# Editing a nanobody against EngB

The target is the bacterial probable GTP-binding protein EngB.

Target sequence: MKIISAEFIKSAVWPPQYPPATLPEIAFVGRSNVGKSSLINTLVGRKNLAKTSNSPGRTQLINFFTINEKISFVDLPGYGFAKVSQSVKKNWGEMVEAYLKERQSLSLVIFILDIRRNPSKDDLSLRDWLDQYRIPYQYILTKSDKLSNNQLTAQKRAIEKDLHLSSKDRIIIFSAKTQKGKDEIWQALEDHLRLSEKHPVYP

Starting nanobody binder, numbered sequentially along the chain: EVKLVESGGGLVQPGGSLRLSCAASGSLSSLRIVGWYRQTPGKQRDLVADITSLGNTNYGDSVKGRFTISRDNTKNTVYLQMNSLKPEDTAVYYCYGRSAGLVDYWGQGTQVTVSS

Folding the sequences together gives this model.
């Protein structure tokens, strides 16, 4: 994908605040500090479009961006902060669930995991939520530059086992530092958006 | 690779019942969502029912209260119990599955005909 424009549109907390649902929408989600902002910025060729701003105790926001005036990117707040109140955890759940349930233009969720770690209980709970709402998702494993080739292969297999993936299931390895996987991710997004213009019964 | 094969279709009178089965040749546990779609000639496939790996079910409006979906991972089988069948339930019924990697699997379909 050639990026002609990438612009922040607005932040939102609840559905009445969302921008108009006029574009196919890709949402990005993952644990706090998983590299979500770096992934978004790498995909669109920007340094600071998406920011790591989910500080504990602050109001979490959903951030909407427009890419090439044709695709909406959504930066969902991260989860799994170590030292946050139960009310902050509950507010995250309510905000994200409302988005997943209500947003009709949502086409795909980019589910981001750090390749150096096995999926957490929070990661598996989010997967189960996406399944419950029948929202399609694509796994991306970040921070691959931190592992040797042997470690990368071993850890990918461990994660695939924990997620119950087969060798035919699509999982994409990414590094913001080296830009590994950038083109593969864009190809996956474009393929998915092309197929979504058809009824799901006829792939 | 997962391969889905339907069975249990046939001819039934209005008000009758049928039970469809969908056998998976691979591991059913690799499918996050499994279920049934149906298609009448000249129309698109419509959702009948699906079920997640944790047992969350979803039903099409026209079948709620009459059909029940279940899944048995130990037998690699998905079931659709169809009760109180109506002529408008006549269709080809397709087993469907989606894996975590966005790979969709479809069976070949089984005919269900509800006719007096």
């Amino acid at each position: 994908m050639k990026i002609i424009s990438a612009e922040f549109i607005k932040s939102a907390v609840w559905p009445p605040q969302y921008p108009p649902a006029t574009l196919p929408e890709i949402a990005f989600v993952g644990r706090s500090n998983v590299g979500k902002s770096s992934l978004i910025n790498t995909l669109v060729g920007r340094k600071n479009l998406a920011k790591t701003s989910n500080s504990p105790g602050r109001t979490q926001l959903i951030n909407f961006f427009t890419i090439n005036e044709k695709i909406s990117f959504v930066d969902l707040p991260g989860y799994g902060f170590a030292k946050v109140s139960q009310s902050v955890k509950k507010n995250w759940g309510e905000m994200v669930e409302a988005y997943l349930k209500e947003r009709q233009s949502l086409s795909l969720v980019i589910f981001i995991l750090d390749i150096r770690r096995n999926p957490s209980k929070d990661d598996l709970s989010l997967r189960d939520w996406l399944d419950q709402y029948r929202i399609p998702y694509q796994y991306i494993l970040t921070k691959s530059d931190k592992l040797s080739n042997n470690q990368l292969t071993a850890q990918k297999r461990a994660i695939e086992k924990d997620l119950h993936l087969s060798s035919k299931d699509r999982i994409i390895i990414f590094s913001a530092k080296t830009q590994k996987g950038k083109d593969e991710i864009w190809q996956a997004l474009e393929d998915h958006l092309r197929l979504s213009e058809k009824h799901p019964v006829y792939p | 690779e997962v391969k889905l094969v339907e069975s249990g279709g046939g001819l039934v009178q209005p008000g009758g019942s049928l039970r469809l089965s969908c056998a998976a040749s691979g591991s059913l546990s690799s499918l996050r969502i499994v279920g049934w779609y149906r298609q009448t000639p000249g129309k698109q496939r419509d959702l009948v029912a699906d079920i997640t790996s944790l047992g969350n079910t979803n039903y099409g409006d026209s079948v709620k209260g009459r059909f029940t979906i279940s899944r048995d991972n130990t037998k690699n089988t998905v079931y659709l119990q169809m009760n109180s069948l109506k002529p408008e339930d006549t269709a080809v019924y397709y087993c469907y599955g989606r894996s975590a990697g966005l790979v969709d699997y479809w069976g070949q379909g089984t005919q269900v005909t509800v006719s007096s």

Nothing here has been made or measured, and all structures and binding outcomes are computed predictions.

## 1. Isoleucine 51 to leucine

The binder's Ile51, in CDR2, only grazes target Arg134. Set against the starting sequence, the leucine variant is predicted to bind better. Leu51 grazes the same residue, so the contacts do not explain the gain. This variant becomes the parent sequence, on which further edits are made.

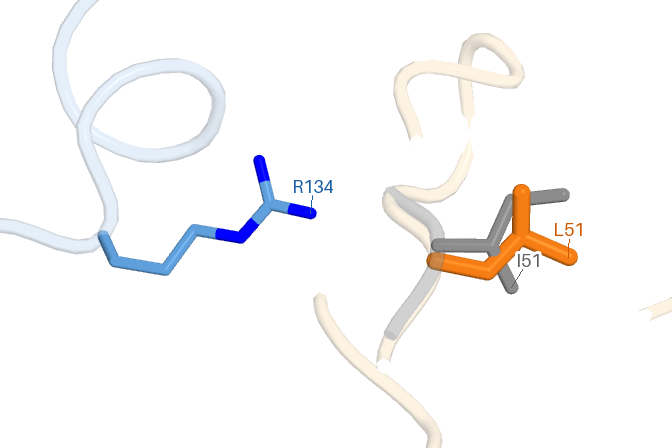
Isoleucine 51 to leucine beside target Arg134, with the old side chain gray, the new one orange and the target blue. Dashes in these pictures mark polar contacts in a single prediction; the discussion ignores those that don't recur across predictions.

## 2. Asparagine 58 to arginine

Binder Asn58, in CDR2, also brushes target Arg134. The binder bearing arginine outperforms the parent sequence in the prediction. Arg58 rests against target Arg134 and Pro203, and this added packing may outweigh the cost of bringing two positive charges together. The edit is kept.

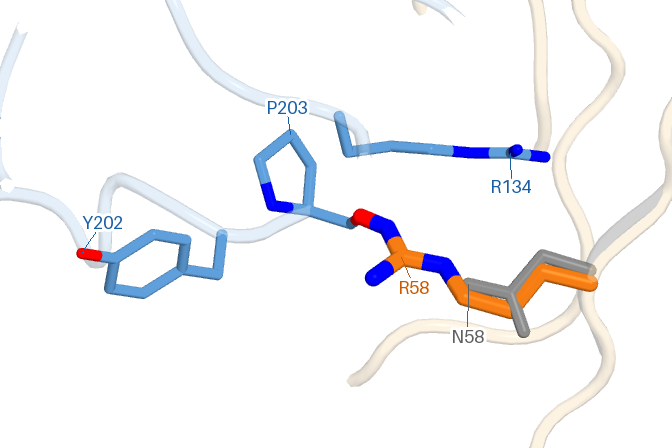
Asparagine 58 to arginine, with target Arg134, Tyr202 and Pro203.

## 3. Isoleucine 33 to leucine, serine 53 to aspartate, tyrosine 96 to asparagine

In the binder, Ile33 (CDR1) lies against target Arg134, Ser53 (CDR2) skims target Asp131, and Tyr96 (CDR3) makes no lasting contact. Predicted affinity is far lower than for the parent sequence, which stays. The variant cannot be placed reliably on the target. Asp53 might repel target Asp131, but no single edit can be blamed.

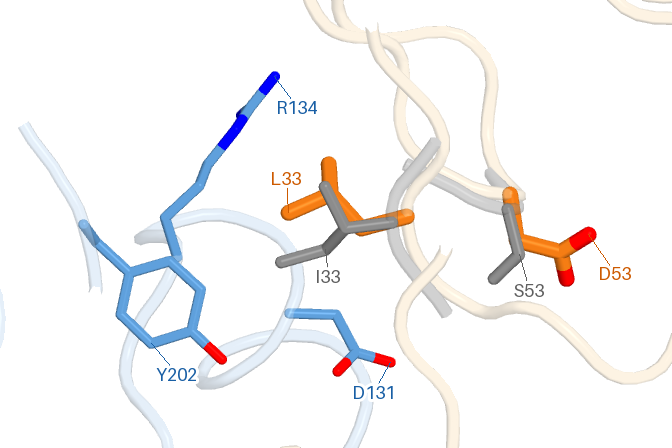
Isoleucine 33 to leucine and serine 53 to aspartate, with target Asp131, Arg134 and Tyr202.

## 4. Leucine 51 to tyrosine, serine 53 to phenylalanine, asparagine 56 to glutamine

In CDR2, Leu51 and Ser53 lightly touch target Arg134 and Asp131 respectively, while Asn56 hydrogen-bonds to that arginine. Adding these edits should make binding much weaker, so they are dropped. Neither new ring engages the target. Gln56 meets target Gln132 and keeps the backbone hydrogen bond to Arg134 but loses the other. That loss or the added bulk could be responsible.

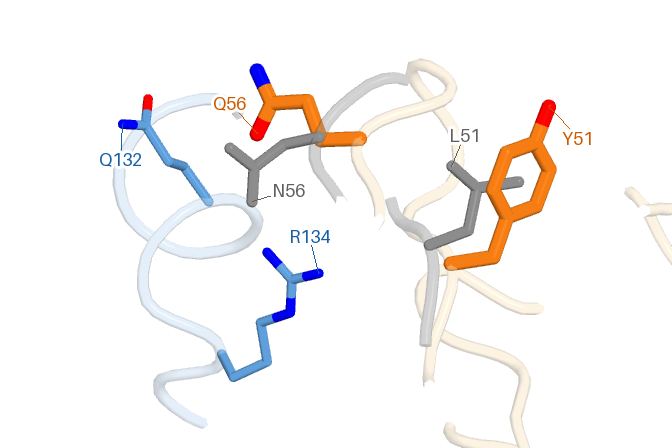
Asparagine 56 to glutamine and leucine 51 to tyrosine, with target Gln132 and Arg134.

## 5. Leucine 54 to histidine

Binder Leu54, in CDR2, sits against target Asp128. Histidine probably leaves the binder holding the target far less tightly, by prediction, and the parent sequence stands. His54 adds a hydrogen bond to Asp128, but binder Arg32 loses its salt bridge to that aspartate and bonds to the backbone of target Leu163. The exchange may be a poor one.

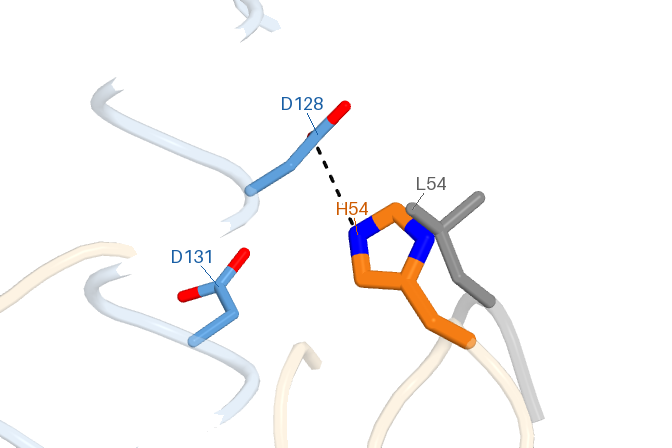
Leucine 54 to histidine, with target Asp128 and Asp131.

## 6. Arginine 58 to tryptophan

Binder Arg58 contacts target Pro203 and the like-charged Arg134. Modelled with the target, the tryptophan variant appears a much weaker binder and is set aside. Trp58 keeps only Pro203. The binder's Tyr37 and Leu47 reach target Pro200 and Tyr202, but its Arg32 again loses the bridge to target Asp128. Relieving the charge repulsion apparently does not repay these losses.

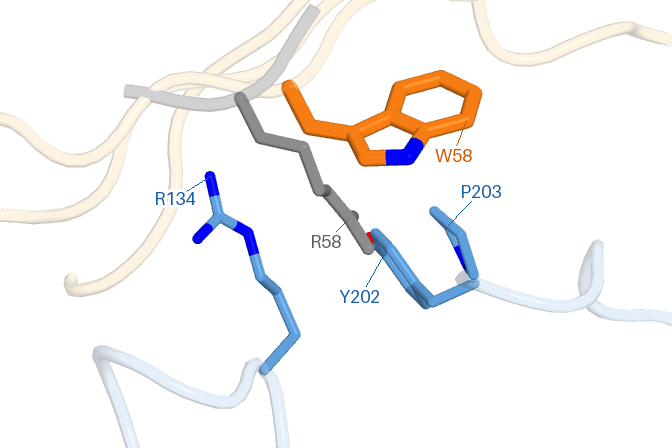
Arginine 58 to tryptophan, with target Arg134, Tyr202 and Pro203.

## 7. Leucine 51 to tryptophan

Binder Leu51 has only marginal contact with target Arg134. Against the parent sequence, the variant's computed binding is far inferior, so leucine stays. Trp51 remains marginal and binder Thr52 gains packing against Arg134, which does not explain the drop. The large ring may fit poorly within the nanobody itself.

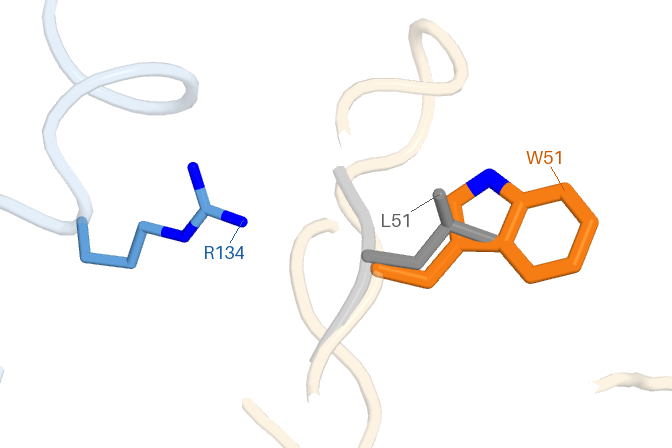
Leucine 51 to tryptophan, with target Arg134.

## 8. Alanine 100 to valine

Binder Ala100, in CDR3, lightly touches target Tyr137, Tyr139, Leu165 and Asp169. The binder bearing valine is predicted to underperform the parent sequence badly, and alanine is retained. Val100 presses against both tyrosines and the leucine, so closer contact is no guarantee of improvement. Its branched side chain may crowd the site or strain the loop.

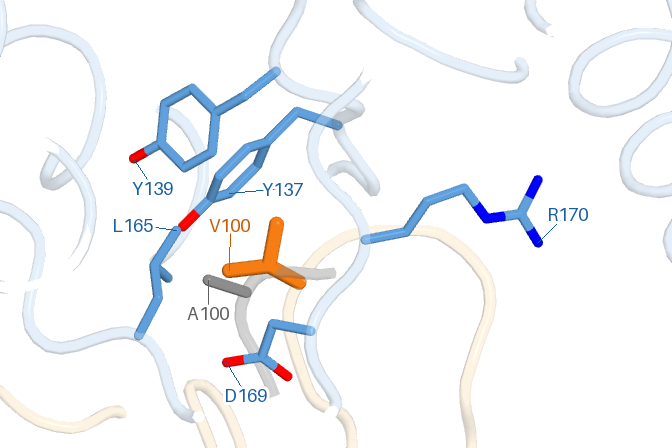
Alanine 100 to valine, with target Tyr137, Tyr139, Leu165 and Asp169.

## 9. Threonine 52 to lysine, asparagine 56 to phenylalanine, tyrosine 96 to serine

Binder Thr52, in CDR2, skims target Asp131, Gln132 and Arg134. Binder Asn56 hydrogen-bonds to that arginine, and Tyr96 has no stable target partner. Expected affinity falls far below that of the parent sequence, which is unchanged. No dependable complex emerges. Phenylalanine cannot make side-chain hydrogen bonds as asparagine does, and lysine could repel Arg134, but the effects are not separated.

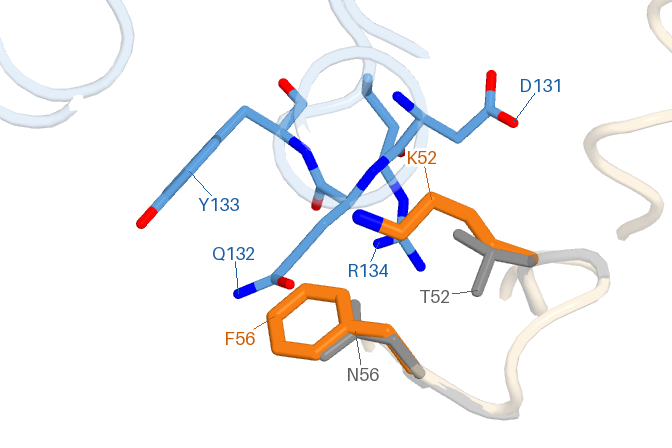
Threonine 52 to lysine and asparagine 56 to phenylalanine, overlaid on the earlier pose with target Asp131, Gln132, Tyr133 and Arg134.

## 10. Leucine 54 to histidine, leucine 102 to serine, valine 103 to leucine

Binder Leu54 rests on target Asp128. In CDR3, Leu102 lies against target Leu108 and Gln138, and Val103 brushes target Lys168 and Asp169. Adding these edits should make binding tighter, and all three enter the parent sequence.

His54 hydrogen-bonds to Asp128, and this time binder Arg32 keeps its bridge. Ser102 meets target Pro136 and hydrogen-bonds to the backbone of target Tyr137, a strand residue, while Leu103 packs against Lys168. Binder Arg98 also gains a bond to the backbone of target Arg134. Since histidine alone fares badly in step 5, the CDR3 edits probably supply the gain or let histidine fit, though their shares are unknown.

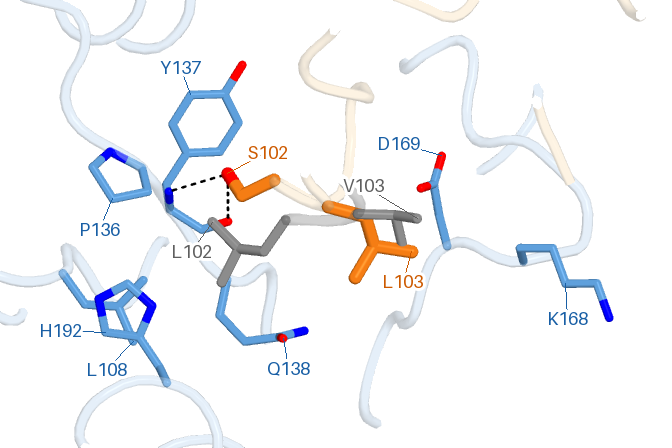
Leucine 102 to serine and valine 103 to leucine, with target Leu108, Pro136, Tyr137, Gln138, Lys168 and Asp169.

## 11. Serine 99 to phenylalanine

Binder Ser99, in CDR3, hydrogen-bonds to target Asp169. Phenylalanine is expected to leave the binder much less tightly bound and is not kept. The ring only grazes Asp169, and binder Arg32 loses its bridge to target Asp128. A small hydroxyl group likely suits the carboxylate better than a nonpolar ring does.

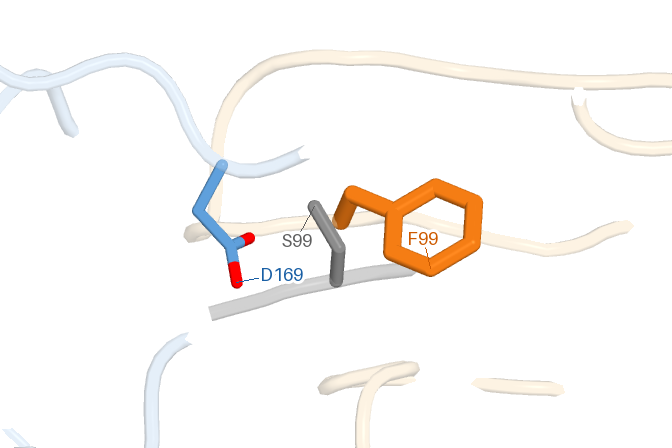
Serine 99 to phenylalanine, with target Asp169.

## 12. Serine 102 to glycine

Binder Ser102 touches target Pro136 and bonds to the Tyr137 backbone. In the modelled complex, the glycine variant seems a far weaker binder, so serine remains. Gly102 bonds to Tyr137 through its own backbone but loses Pro136, and binder His54 loses its hydrogen bond to target Asp128. Glycine may make the loop too flexible as well as removing packing.

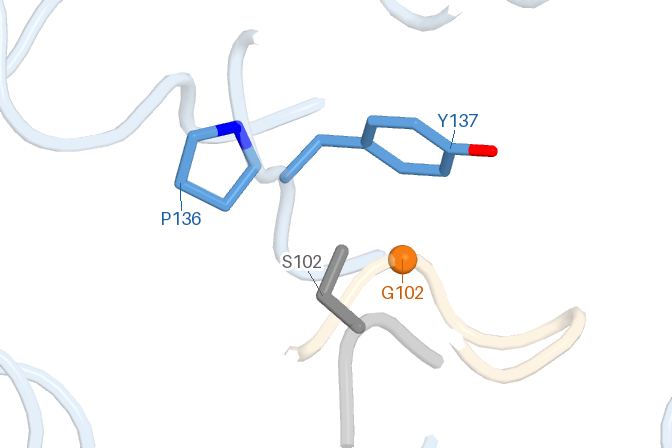
Serine 102 to glycine, with target Pro136 and Tyr137.

## 13. Arginine 98 to leucine

Binder Arg98, in CDR3, bonds to the backbone of target Arg134 and leans on Pro136. Compared with the parent sequence, predicted binding is far inferior, and the edit is discarded. Leu98 has no lasting contact, the binder shifts on the target, and its Arg32 leaves target Arg127 and Asp128 for Ile135 and Tyr137. Arginine's reach and hydrogen bonding probably help set the binder's orientation.

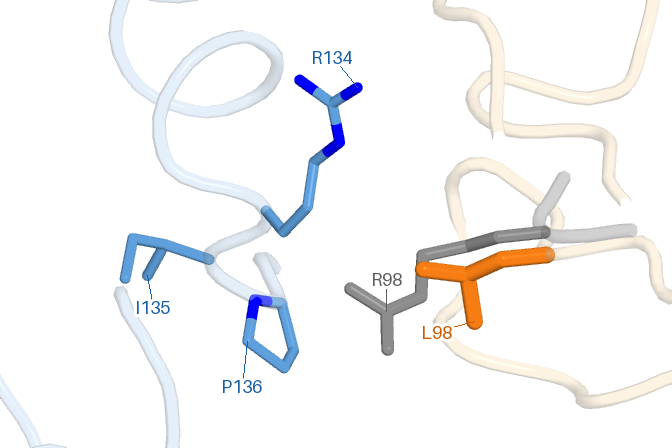
Arginine 98 to leucine, with target Arg134, Ile135 and Pro136.

## 14. Aspartate 50 to lysine

Binder Asp50, in CDR2, forms a salt bridge with target Arg134. Computed affinity is much lower than for the parent sequence, so aspartate stays. No trustworthy binding geometry is found. Reversing the charge presumably turns attraction into repulsion.

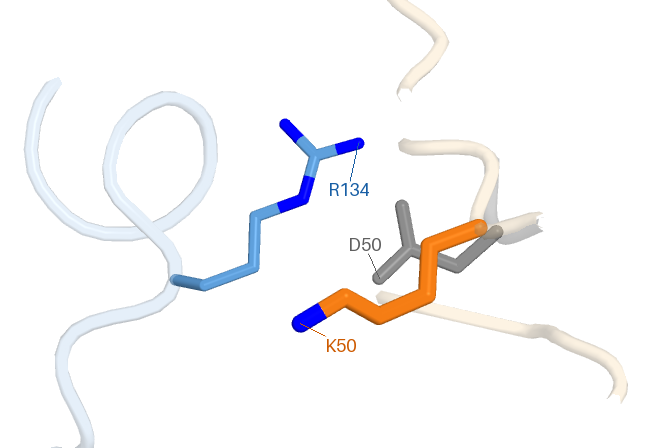
Aspartate 50 to lysine, overlaid on the earlier pose with target Arg134.

## 15. Arginine 32 to tyrosine

Binder Arg32, in CDR1, forms salt bridges with Asp128 and Asp131 on a target helix and lies against the like-charged Arg127. Introducing tyrosine should make binding far weaker, and arginine is retained. The variant's placement is uncertain, but a neutral ring cannot form those bridges, which likely explains the loss.

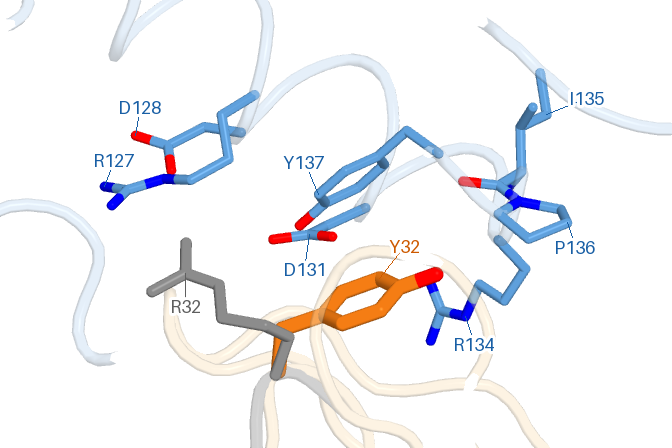
Arginine 32 to tyrosine, overlaid on the earlier pose with target residues including Arg127, Asp128 and Asp131.

## 16. Serine 30 to threonine, isoleucine 33 to asparagine, serine 99 to isoleucine

In CDR1, Ser30 grazes target His164 and Ile33 rests on target Arg134, while binder Ser99 bonds to target Asp169. These edits are predicted to leave the binder much less tightly bound and are not adopted. The complex is too uncertain to read. Lost packing at 33 or the missing hydroxyl at 99 could contribute, but neither is isolated here.

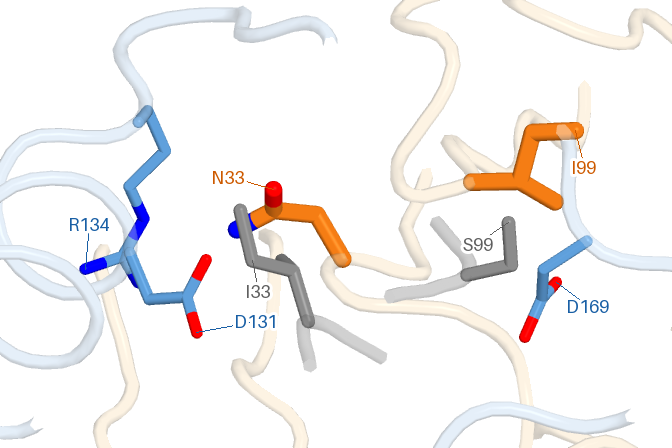
Isoleucine 33 to asparagine and serine 99 to isoleucine, with target Asp131, Arg134 and Asp169.

## What the predictions favor

The best design comes from step 10 and is predicted to bind far better than the start. It carries Leu51, His54, Arg58, Ser102 and Leu103.

Final sequence: EVKLVESGGGLVQPGGSLRLSCAASGSLSSLRIVGWYRQTPGKQRDLVADLTSHGNTRYGDSVKGRFTISRDNTKNTVYLQMNSLKPEDTAVYYCYGRSAGSLDYWGQGTQVTVSS

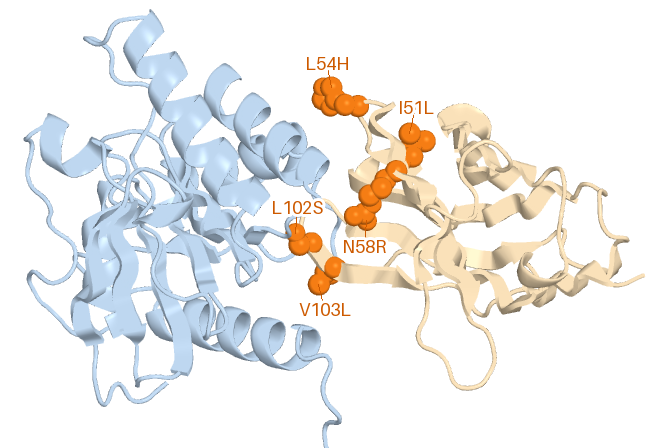
The final complex, with the target pale blue, the binder pale orange and side chains that differ from the start as orange spheres.

The predictions favor a binder that surrounds target Arg134, with an acid at 50, packing from Ile33 and Arg58, and hydrogen bonds from Asn56 and Arg98. They also favor arginine at binder position 32, bridging target Asp128 and Asp131. Every variant seen to lose the Asp128 bridge fares much worse, although other contacts change too.

In CDR3, the preferred pattern is a small hydrogen-bond donor at 99 for target Asp169 and a small residue at 100. Ser102 against target Pro136 and Tyr137, Leu103 against target Lys168 and CDR2's His54 are supported only as a set.

The predictions disfavor aromatic replacements at binder positions 32, 51, 58 and 99, a positive charge at 50, leucine at 98, valine at 100 and glycine at 102. Preserving the polar network appears to matter more than adding hydrophobic contact.